Researcher: The target is a glyoxalase from Eubacteriales, and the binder is a nanobody.

Target sequence: MINKIAKVTIYVNNQDEAKKFWTEKLNFVTKIDATEGPLRWIEIAPKESEWVTIVLYDKNLMKAQYPDANTDYKTVILSTEYLDNAYIEMKAKGVEVTDIVTMPYARLFTFKDQDNNEYLLREDKF

Starting nanobody: QVQLVESGGGLVQAGGSLRLSCAASGFISGAKMTAWYRQAPGKEREWVAAIIGPGGVIKYADSVKGRFTISRDNAKNTVYLQMNSLKPEDTAVYYCYVWLREKYWGQGTQVTVSA

Predicted structure:
Amino acid sequence: MINKIAKVTIYVNNQDEAKKFWTEKLNFVTKIDATEGPLRWIEIAPKESEWVTIVLYDKNLMKAQYPDANTDYKTVILSTEYLDNAYIEMKAKGVEVTDIVTMPYARLFTFKDQDNNEYLLREDKF
Amino acid sequence: QVQLVESGGGLVQAGGSLRLSCAASGFISGAKMTAWYRQAPGKEREWVAAIIGPGGVIKYADSVKGRFTISRDNAKNTVYLQMNSLKPEDTAVYYCYVWLREKYWGQGTQVTVSA
Repeated sequence: MINKIAKVTIYVNNQDEAKKFWTEKLNFVTKIDATEGPLRWIEIAPKESEWVTIVLYDKNLMKAQYPDANTDYKTVILSTEYLDNAYIEMKAKGVEVTDIVTMPYARLFTFKDQDNNEYLLREDKF
Repeated sequence: QVQLVESGGGLVQAGGSLRLSCAASGFISGAKMTAWYRQAPGKEREWVAAIIGPGGVIKYADSVKGRFTISRDNAKNTVYLQMNSLKPEDTAVYYCYVWLREKYWGQGTQVTVSA
């Protein structure tokens, strides 16, 4: 049986631009940024202690061999304990955000990264 | 700890072929990269072929494109390098490399291509 989700891959156009977005705009930490041969491997997370990491993978590396590969972003739902504070900070840093939506069982907004991928940020209590 | 053991090196005439094998003591299918490097006398070690995860993307150095083929048999935890149309310039010690959580190197196998 499956014990854990280990990594979520996001295919990006430029690894430096993506790393800057996630670390500077969203305050993620870099767990790995290392280069070996033709591969630069980047893992980021909301904090050092997180088990699950996001891999920022060069889209062009995949597309060069598999031009039909699906490198389109799929939805990742992110959580914050303080949605209003996140909204204010992200907007002040120039992140494209939608208005906060309040539903009976959720508060959330969406934002876009450097490649116009759309993410859902939801308020959760931890 | 993963151990890597290369085999298949030797002496071959220009235009000939060799197949290198690298047996790993553990699973390598989840590696960030599985690769062959080579080091010629008096030169720095250089990357020649790689299988990159995720996706299993295959890359070759320009000097070997069209002549070398890297492959991996996950059931046997073995990576291969098929070297065709060999040139004297391909003479080197060939090293197997695997990047899992840590980086692992084999001891190397000598390939000598005579004119």

Where does the nanobody sit?

Modeller: It covers the target's strands and loop around E36, P38, L39, W41 and Y57, and reaches a helix carrying L61, M62 and Q65, with Y66 just beyond. All structures and outcomes here are predictions, not measurements. Numbering runs sequentially along each chain and follows no antibody scheme.

Researcher: Take K59->W + W99->L + K103->Q. In CDR2, K59 rests against target P38 and L61. In CDR3, W99 covers target A34, E36, L39 and W41, and K103 forms a salt bridge with E36. How does this mutant's predicted affinity compare with the starting design's?

Modeller: It falls far short, and no reliable pose emerges. Losing a broad aromatic surface and a charge pair could explain that, as could the added bulk at binder position 59.

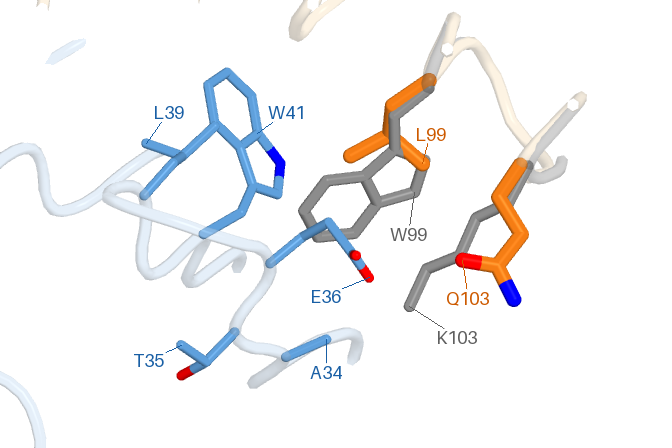
W99->L and K103->Q laid onto the earlier pose near target E36, L39 and W41, with old side chains gray, new ones orange and target residues blue. Only one of the repeated predictions is pictured each time, with dashes for its possible hydrogen bonds; the discussion ignores those that don't recur across predictions.

Researcher: In CDR2, I52 contacts target P38, L39, Y57 and L61, G55 grazes target M62 and Y66, and I58 makes a backbone hydrogen bond to target Q65. Does I52->F + G55->S + I58->L reduce binding?

Modeller: Yes, predicted binding drops sharply, and the binder's placement becomes uncertain. A rigid ring may not fit where I52 sits, though all three mutations are suspects.

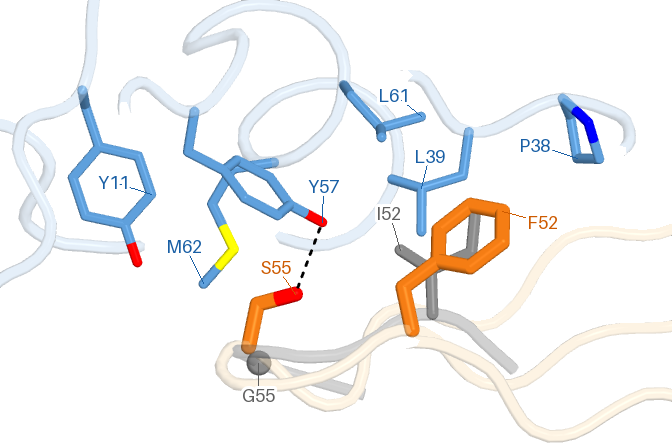
I52->F and G55->S beside target P38, L39, Y57 and M62.

Researcher: M33 in CDR1 lies against target E36, P38 and L39. In CDR2, G53 skims target W41 and Y57, while P54 presses on both and makes a backbone hydrogen bond to Y57. Will M33->D + G53->P + P54->R let the binder engage more strongly?

Modeller: No, far less strongly in the prediction, with no dependable pose. Aspartate may repel target E36, and proline may deny CDR2 a shape that glycine allows.

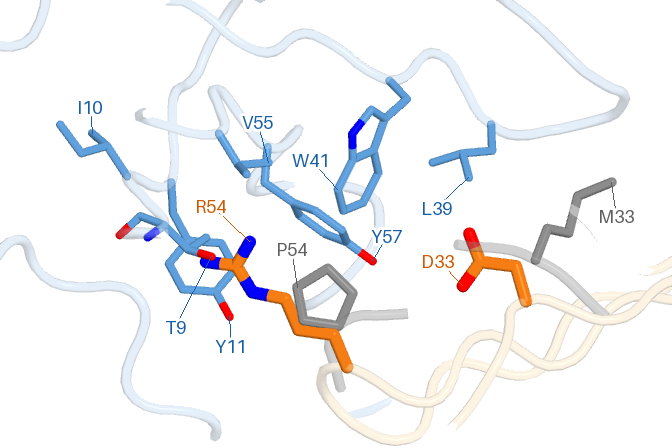
P54->R and M33->D laid onto the earlier pose near target L39, W41 and Y57.

Researcher: Binder G56 makes a backbone hydrogen bond to target Y66, and binder V57 nestles among target L61, M62, Q65 and Y66. Does G56->P + V57->I make a better or a worse binder?

Modeller: A better one, as modelled, so both mutations carry forward. P56 keeps the hydrogen bond, and I57 trades target Q65 for Y57. Binder K103 gains packing against target E36, while binder I52 and P54 lose theirs against target Y57 and W41, respectively. Proline may steady the loop while isoleucine extends its nonpolar reach, but their effects cannot be separated.

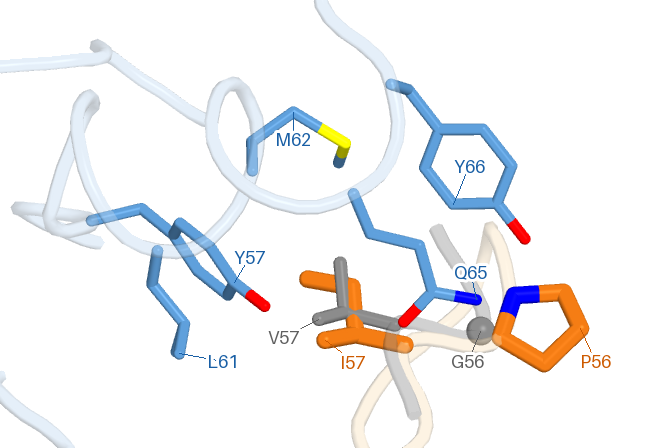
V57->I and G56->P beside target Y57, L61, M62 and Y66.

Researcher: Binder I52 now touches target P38, L39 and L61, and binder K103 pairs with target E36. Is it correct that I52->Y + K103->A outperforms the best design so far?

Modeller: Incorrect; it is predicted to underperform badly, without a settled pose. Alanine cannot make the salt bridge, and tyrosine may crowd the space that isoleucine fills.

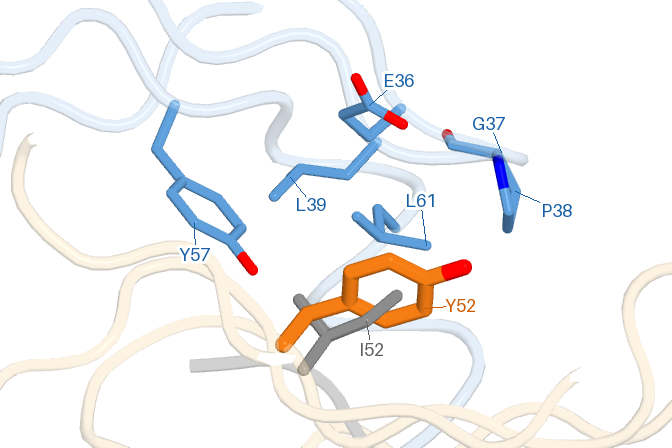
I52->Y beside target P38, L39 and L61.

Researcher: G30 in CDR1 has no lasting contact, binder I57 meets target Y57, L61, M62 and Y66, and binder I58 has its backbone bond to target Q65. How does G30->S + I57->T + I58->T compare with the best design so far?

Modeller: Its computed affinity falls far short. S30 makes no lasting contact either, T57 rests only on target Q65, and T58 merely brushes that residue. Framework Y37 also loses a hydrogen bond to the backbone of target G37. Threonine is probably too polar for the helix's greasy face.

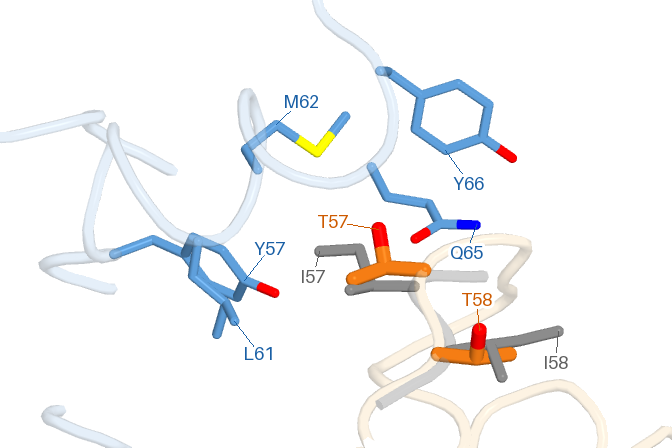
I57->T and I58->T beside target L61, M62 and Q65.

Researcher: Binder G55 grazes target Y66, binder P56 has a backbone bond to it, and binder I57 covers the helix patch around target L61 and M62. Does G55->N + P56->G + I57->T reduce binding?

Modeller: Yes, by a large predicted margin. N55 reaches target M62, but G56 lacks the hydrogen bond, and T57 contacts just target L61 and Q65. Glycine makes that bond in the starting design, so the neighbouring mutations likely contribute to its loss.

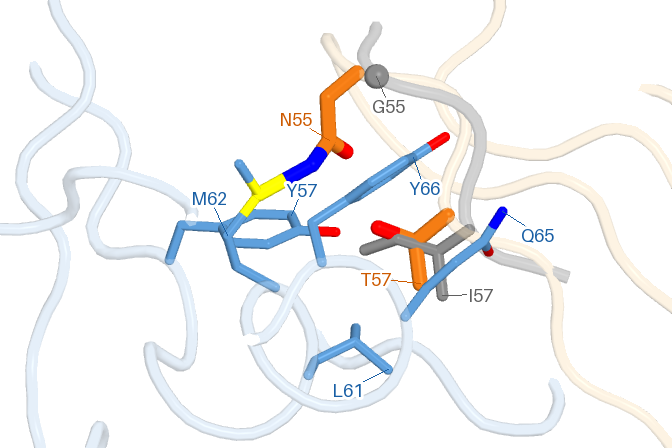
I57->T and G55->N beside target L61, M62, Q65 and Y66.

Researcher: At those same three positions facing target Y66 and the helix, will G55->V + P56->R + I57->L give stronger engagement?

Modeller: No, it is expected to be much weaker. Yet V55 gains target M62, R56 keeps the backbone bond, and L57 retains isoleucine's partners. Binder M33 loses target P38, but the contacts hardly explain so large a drop.

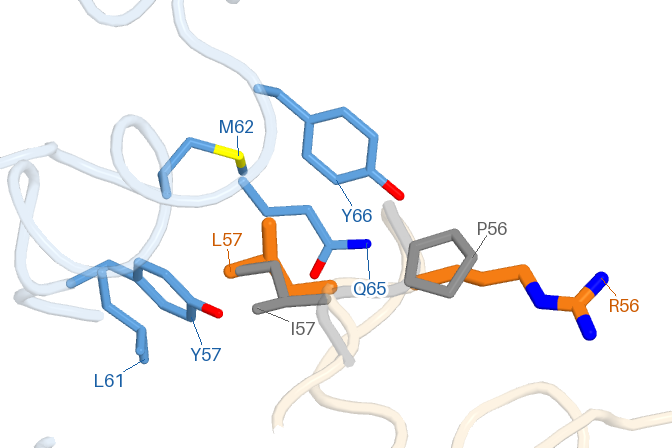
I57->L and P56->R beside target Y57, L61, M62 and Y66.

Researcher: Binder I52 touches target P38, L39 and L61, binder G55 skims target Y66, and binder W99 covers target A34, E36, L39 and W41. Is the I52->M + G55->Y + W99->K mutant better or worse?

Modeller: A much worse binder in the prediction, with no trustworthy placement. Lysine probably cannot replace tryptophan's flat surface, and tyrosine may overfill the glycine's space.

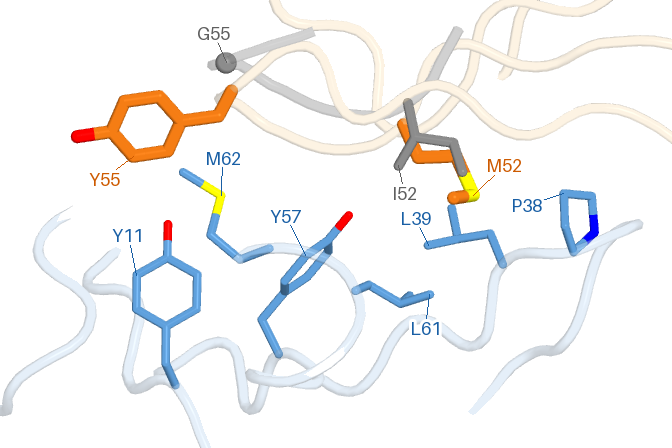
I52->M and G55->Y beside target L39, Y57, L61 and M62.

Researcher: Binder P56 bonds to target Y66, binder I57 covers the helix patch, and binder K59 lies on target P38 and L61. Is it correct that P56->T + I57->F + K59->Q outperforms the best design so far?

Modeller: Incorrect; it underperforms in modelled binding. T56 loses the bond, F57 shifts to target L61, A64 and Q65, and Q59 keeps only target P38. Packing against target E36 passes from binder K103 to Y37. Phenylalanine may be too large to settle beside target M62 and Y66.

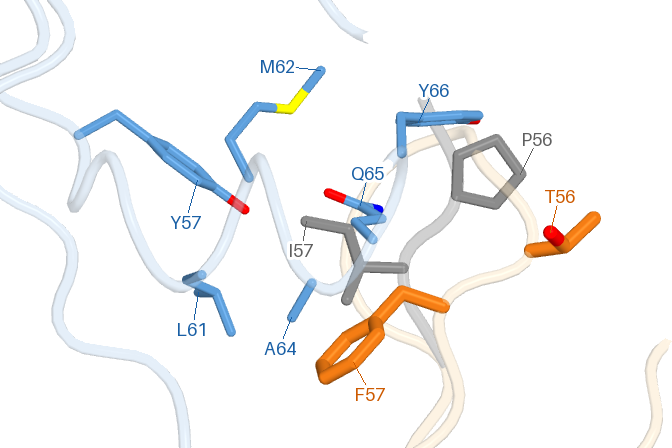
I57->F and P56->T beside target L61, A64, Q65 and Y66.

Researcher: Binder M33, W99 and K103 all touch target E36, and the first two also meet target L39. How does M33->G + W99->Y + K103->Y compare with the best design so far?

Modeller: Its predicted affinity falls far short, and its pose is unresolved. Stripping away the methionine side chain and the salt bridge together plausibly leaves too little to hold this stretch.

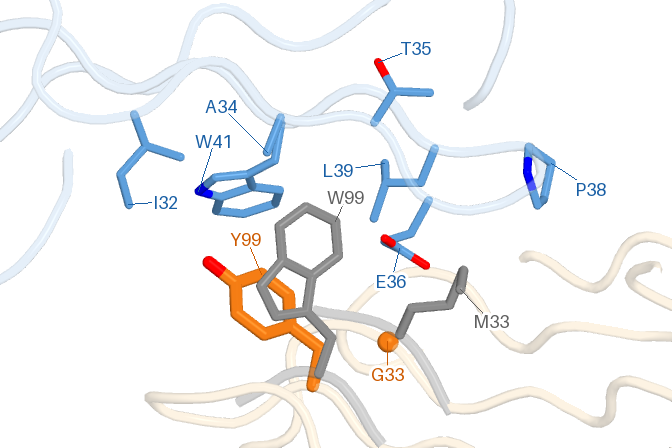
W99->Y and M33->G laid onto the earlier pose near target A34, E36, L39 and W41.

Researcher: Binder I52 and K59 share target P38 and L61, and binder I58 bonds to target Q65. Does I52->D + I58->V + K59->A reduce binding?

Modeller: Yes, computed binding falls steeply, leaving no reliable pose. Burying aspartate among nonpolar residues is probably costly, and alanine lacks lysine's reach.

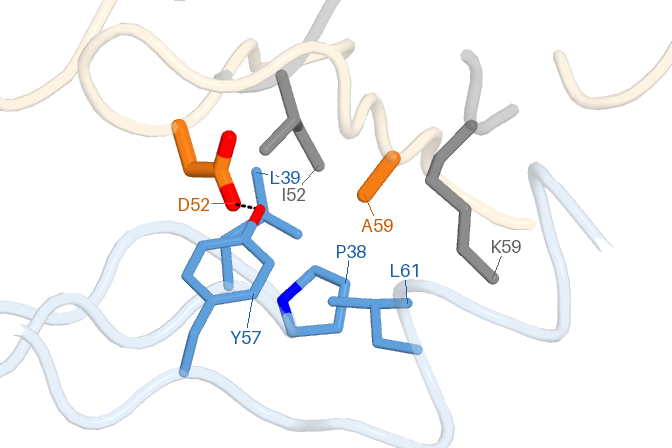
I52->D and K59->A beside target P38, L39 and L61.

Researcher: Binder I52 contacts target P38, L39 and L61, binder P54 now has no persistent partner, and binder I57 spans target Y57, L61, M62 and Y66. Will I52->M + P54->I + I57->V engage the target more strongly?

Modeller: Yes, more strongly by prediction, and all three carry forward. I54 lies against target Y11, W41 and Y57, with a backbone hydrogen bond to Y57. M52 keeps isoleucine's partners, V57 gives up target Y57, and binder Y37 loses its hydrogen bond to target E36. Filling the aromatic patch is the likeliest gain, although no mutant isolates it.

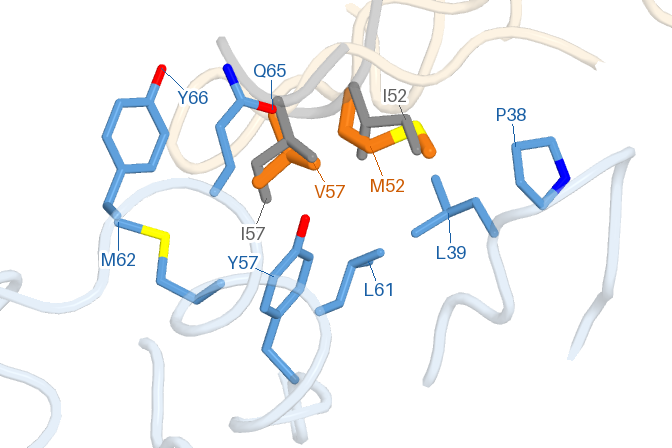
I57->V and I52->M beside target P38, L39, L61 and M62.

Researcher: K32 in CDR1 leans on target W41, binder I54 fills that aromatic patch, and binder G55 brushes target M62 and Y66. Does K32->R + I54->R + G55->A make a better or a worse binder?

Modeller: A worse one, as computed. R32 adds a salt bridge to target E43, A55 meets target M62 and Y66 with a backbone bond to the latter, and binder Y37 regains its bond to target E36. But R54 holds no stable contact, suggesting that the lost nonpolar packing outweighs these additions.

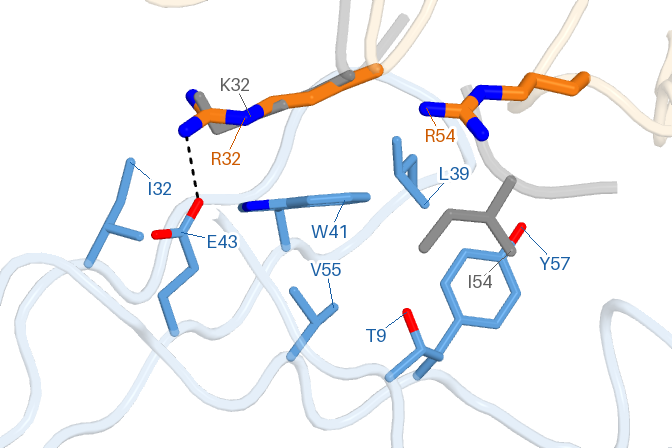
K32->R and I54->R beside target W41, E43 and Y57.

Researcher: With binder K32 on target W41, binder G55 grazing target M62 and Y66, and binder P56 bonded to Y66, is it correct that K32->M + G55->Y + P56->W outperforms the best design so far?

Modeller: Incorrect; it is predicted to underperform greatly and cannot be placed with confidence. Two adjacent large rings may not fit this turn of CDR2.

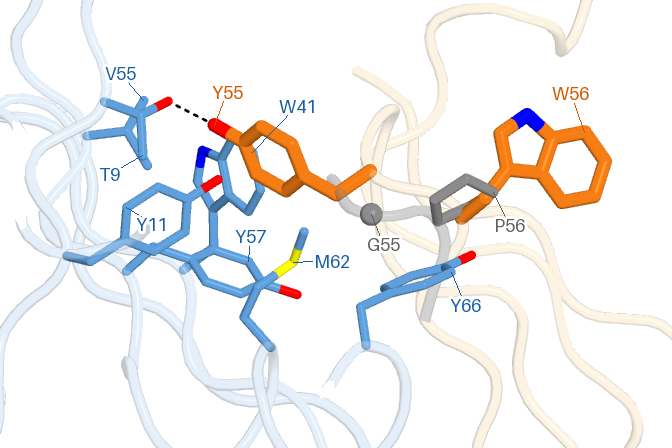
G55->Y and P56->W beside target Y57, M62 and Y66.

Researcher: In CDR1, S29 has no lasting contact and K32 rests on target W41. In CDR3, Y97 touches and hydrogen-bonds to target E36. How does S29->F + K32->G + Y97->H compare with the best design so far?

Modeller: It outperforms that design in predicted affinity and replaces it. F29 has no lasting contact, G32 only grazes target W41, and H97 keeps the hydrogen bond. The pose shifts: binder M33 gains target A34, T35 and R40, binder A50 and M52 leave target P38, and binder Y37 loses its bond to target G37. The smaller side chains at 32 and 97 may permit this reseating, but no single mutation can take the credit.

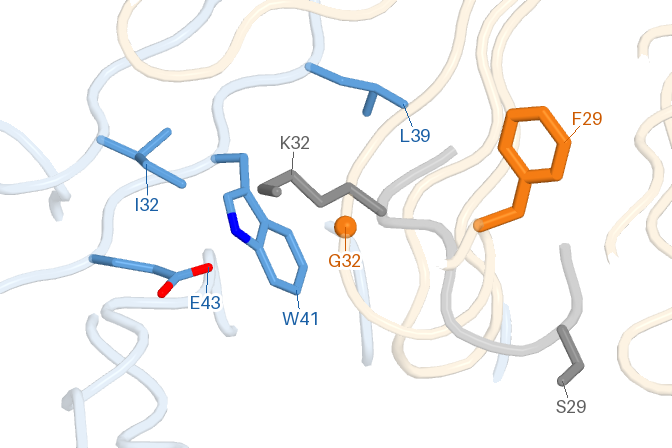
K32->G and S29->F with target I32, L39, W41 and E43.

Researcher: Binder G32 skims target W41, binder M52 now sits on target L39, W41 and Y57, and binder G55 makes a backbone bond to target Y66. Does G32->P + M52->E + G55->P reduce binding?

Modeller: Yes, modelled binding is far weaker, with no credible pose. Glutamate brings charge to a hydrophobic surface, and the prolines may distort both loops.

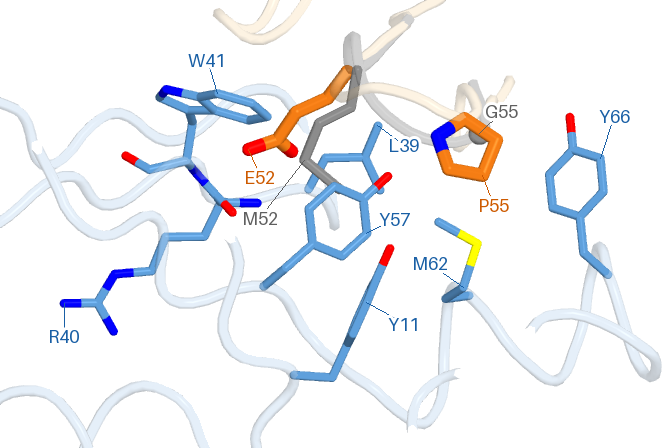
M52->E and G55->P laid onto the earlier pose near target L39, W41, Y57 and Y66.

Researcher: Binder I54 contacts target T9, W41, Y57 and M62, and binder K59 lies on target P38 and L39. Will I54->Y + K59->S engage more strongly?

Modeller: No, about as strongly in the prediction, so neither is kept. Y54 retains the backbone bond to target Y57 and adds a hydrogen bond to target T9, but loses target M62. S59 keeps lysine's partners. The gains and losses may simply cancel.

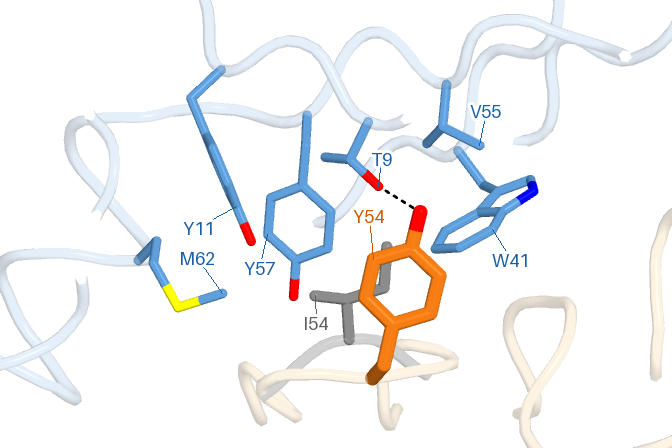
I54->Y beside target T9, W41, Y57 and M62.

Researcher: Which design is best overall?

Modeller: The one carrying S29->F + K32->G + I52->M + P54->I + G56->P + Y97->H, with position 57 back at valine. It is predicted to bind far better than the start, with moderate confidence in its interface.

Final sequence: QVQLVESGGGLVQAGGSLRLSCAASGFIFGAGMTAWYRQAPGKEREWVAAIMGIGPVIKYADSVKGRFTISRDNAKNTVYLQMNSLKPEDTAVYYCHVWLREKYWGQGTQVTVSA

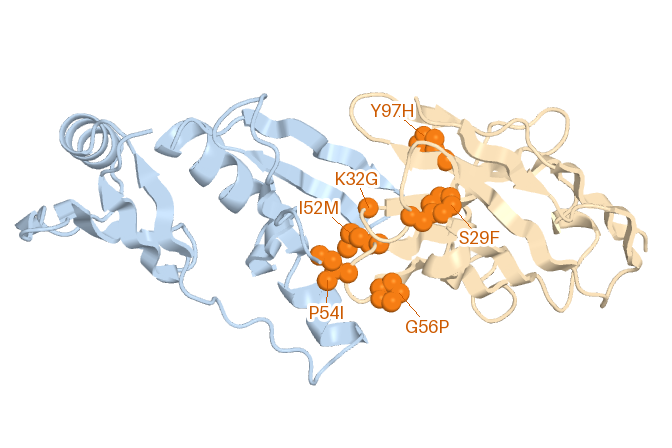
The whole final complex, with the target pale blue, the binder pale orange and side chains that differ from the start as orange spheres.

Researcher: What does this target want from a binder?

Modeller: The predictions favor a hydrophobic CDR2: methionine at 52 over target L39, W41 and Y57, isoleucine or tyrosine at 54 against the same two rings, and valine or isoleucine at 57 on the helix. Binder G55, P56 and I58 add backbone hydrogen bonds to target Y66 and Q65.

They also favor surrounding target E36 with hydrogen-bond donors, here binder Y37 and H97, while binder M33, W47 and W99 lay large nonpolar surfaces along the neighbouring strand and loop. Binder R101 adds a salt bridge to target E48.

They disfavor acidic or aromatic residues at binder position 52, arginine at 54, threonine or phenylalanine at 57, and the replacements tried for M33, G55, W99 and K103. Because the mutations come in groups, each of these preferences is an inference.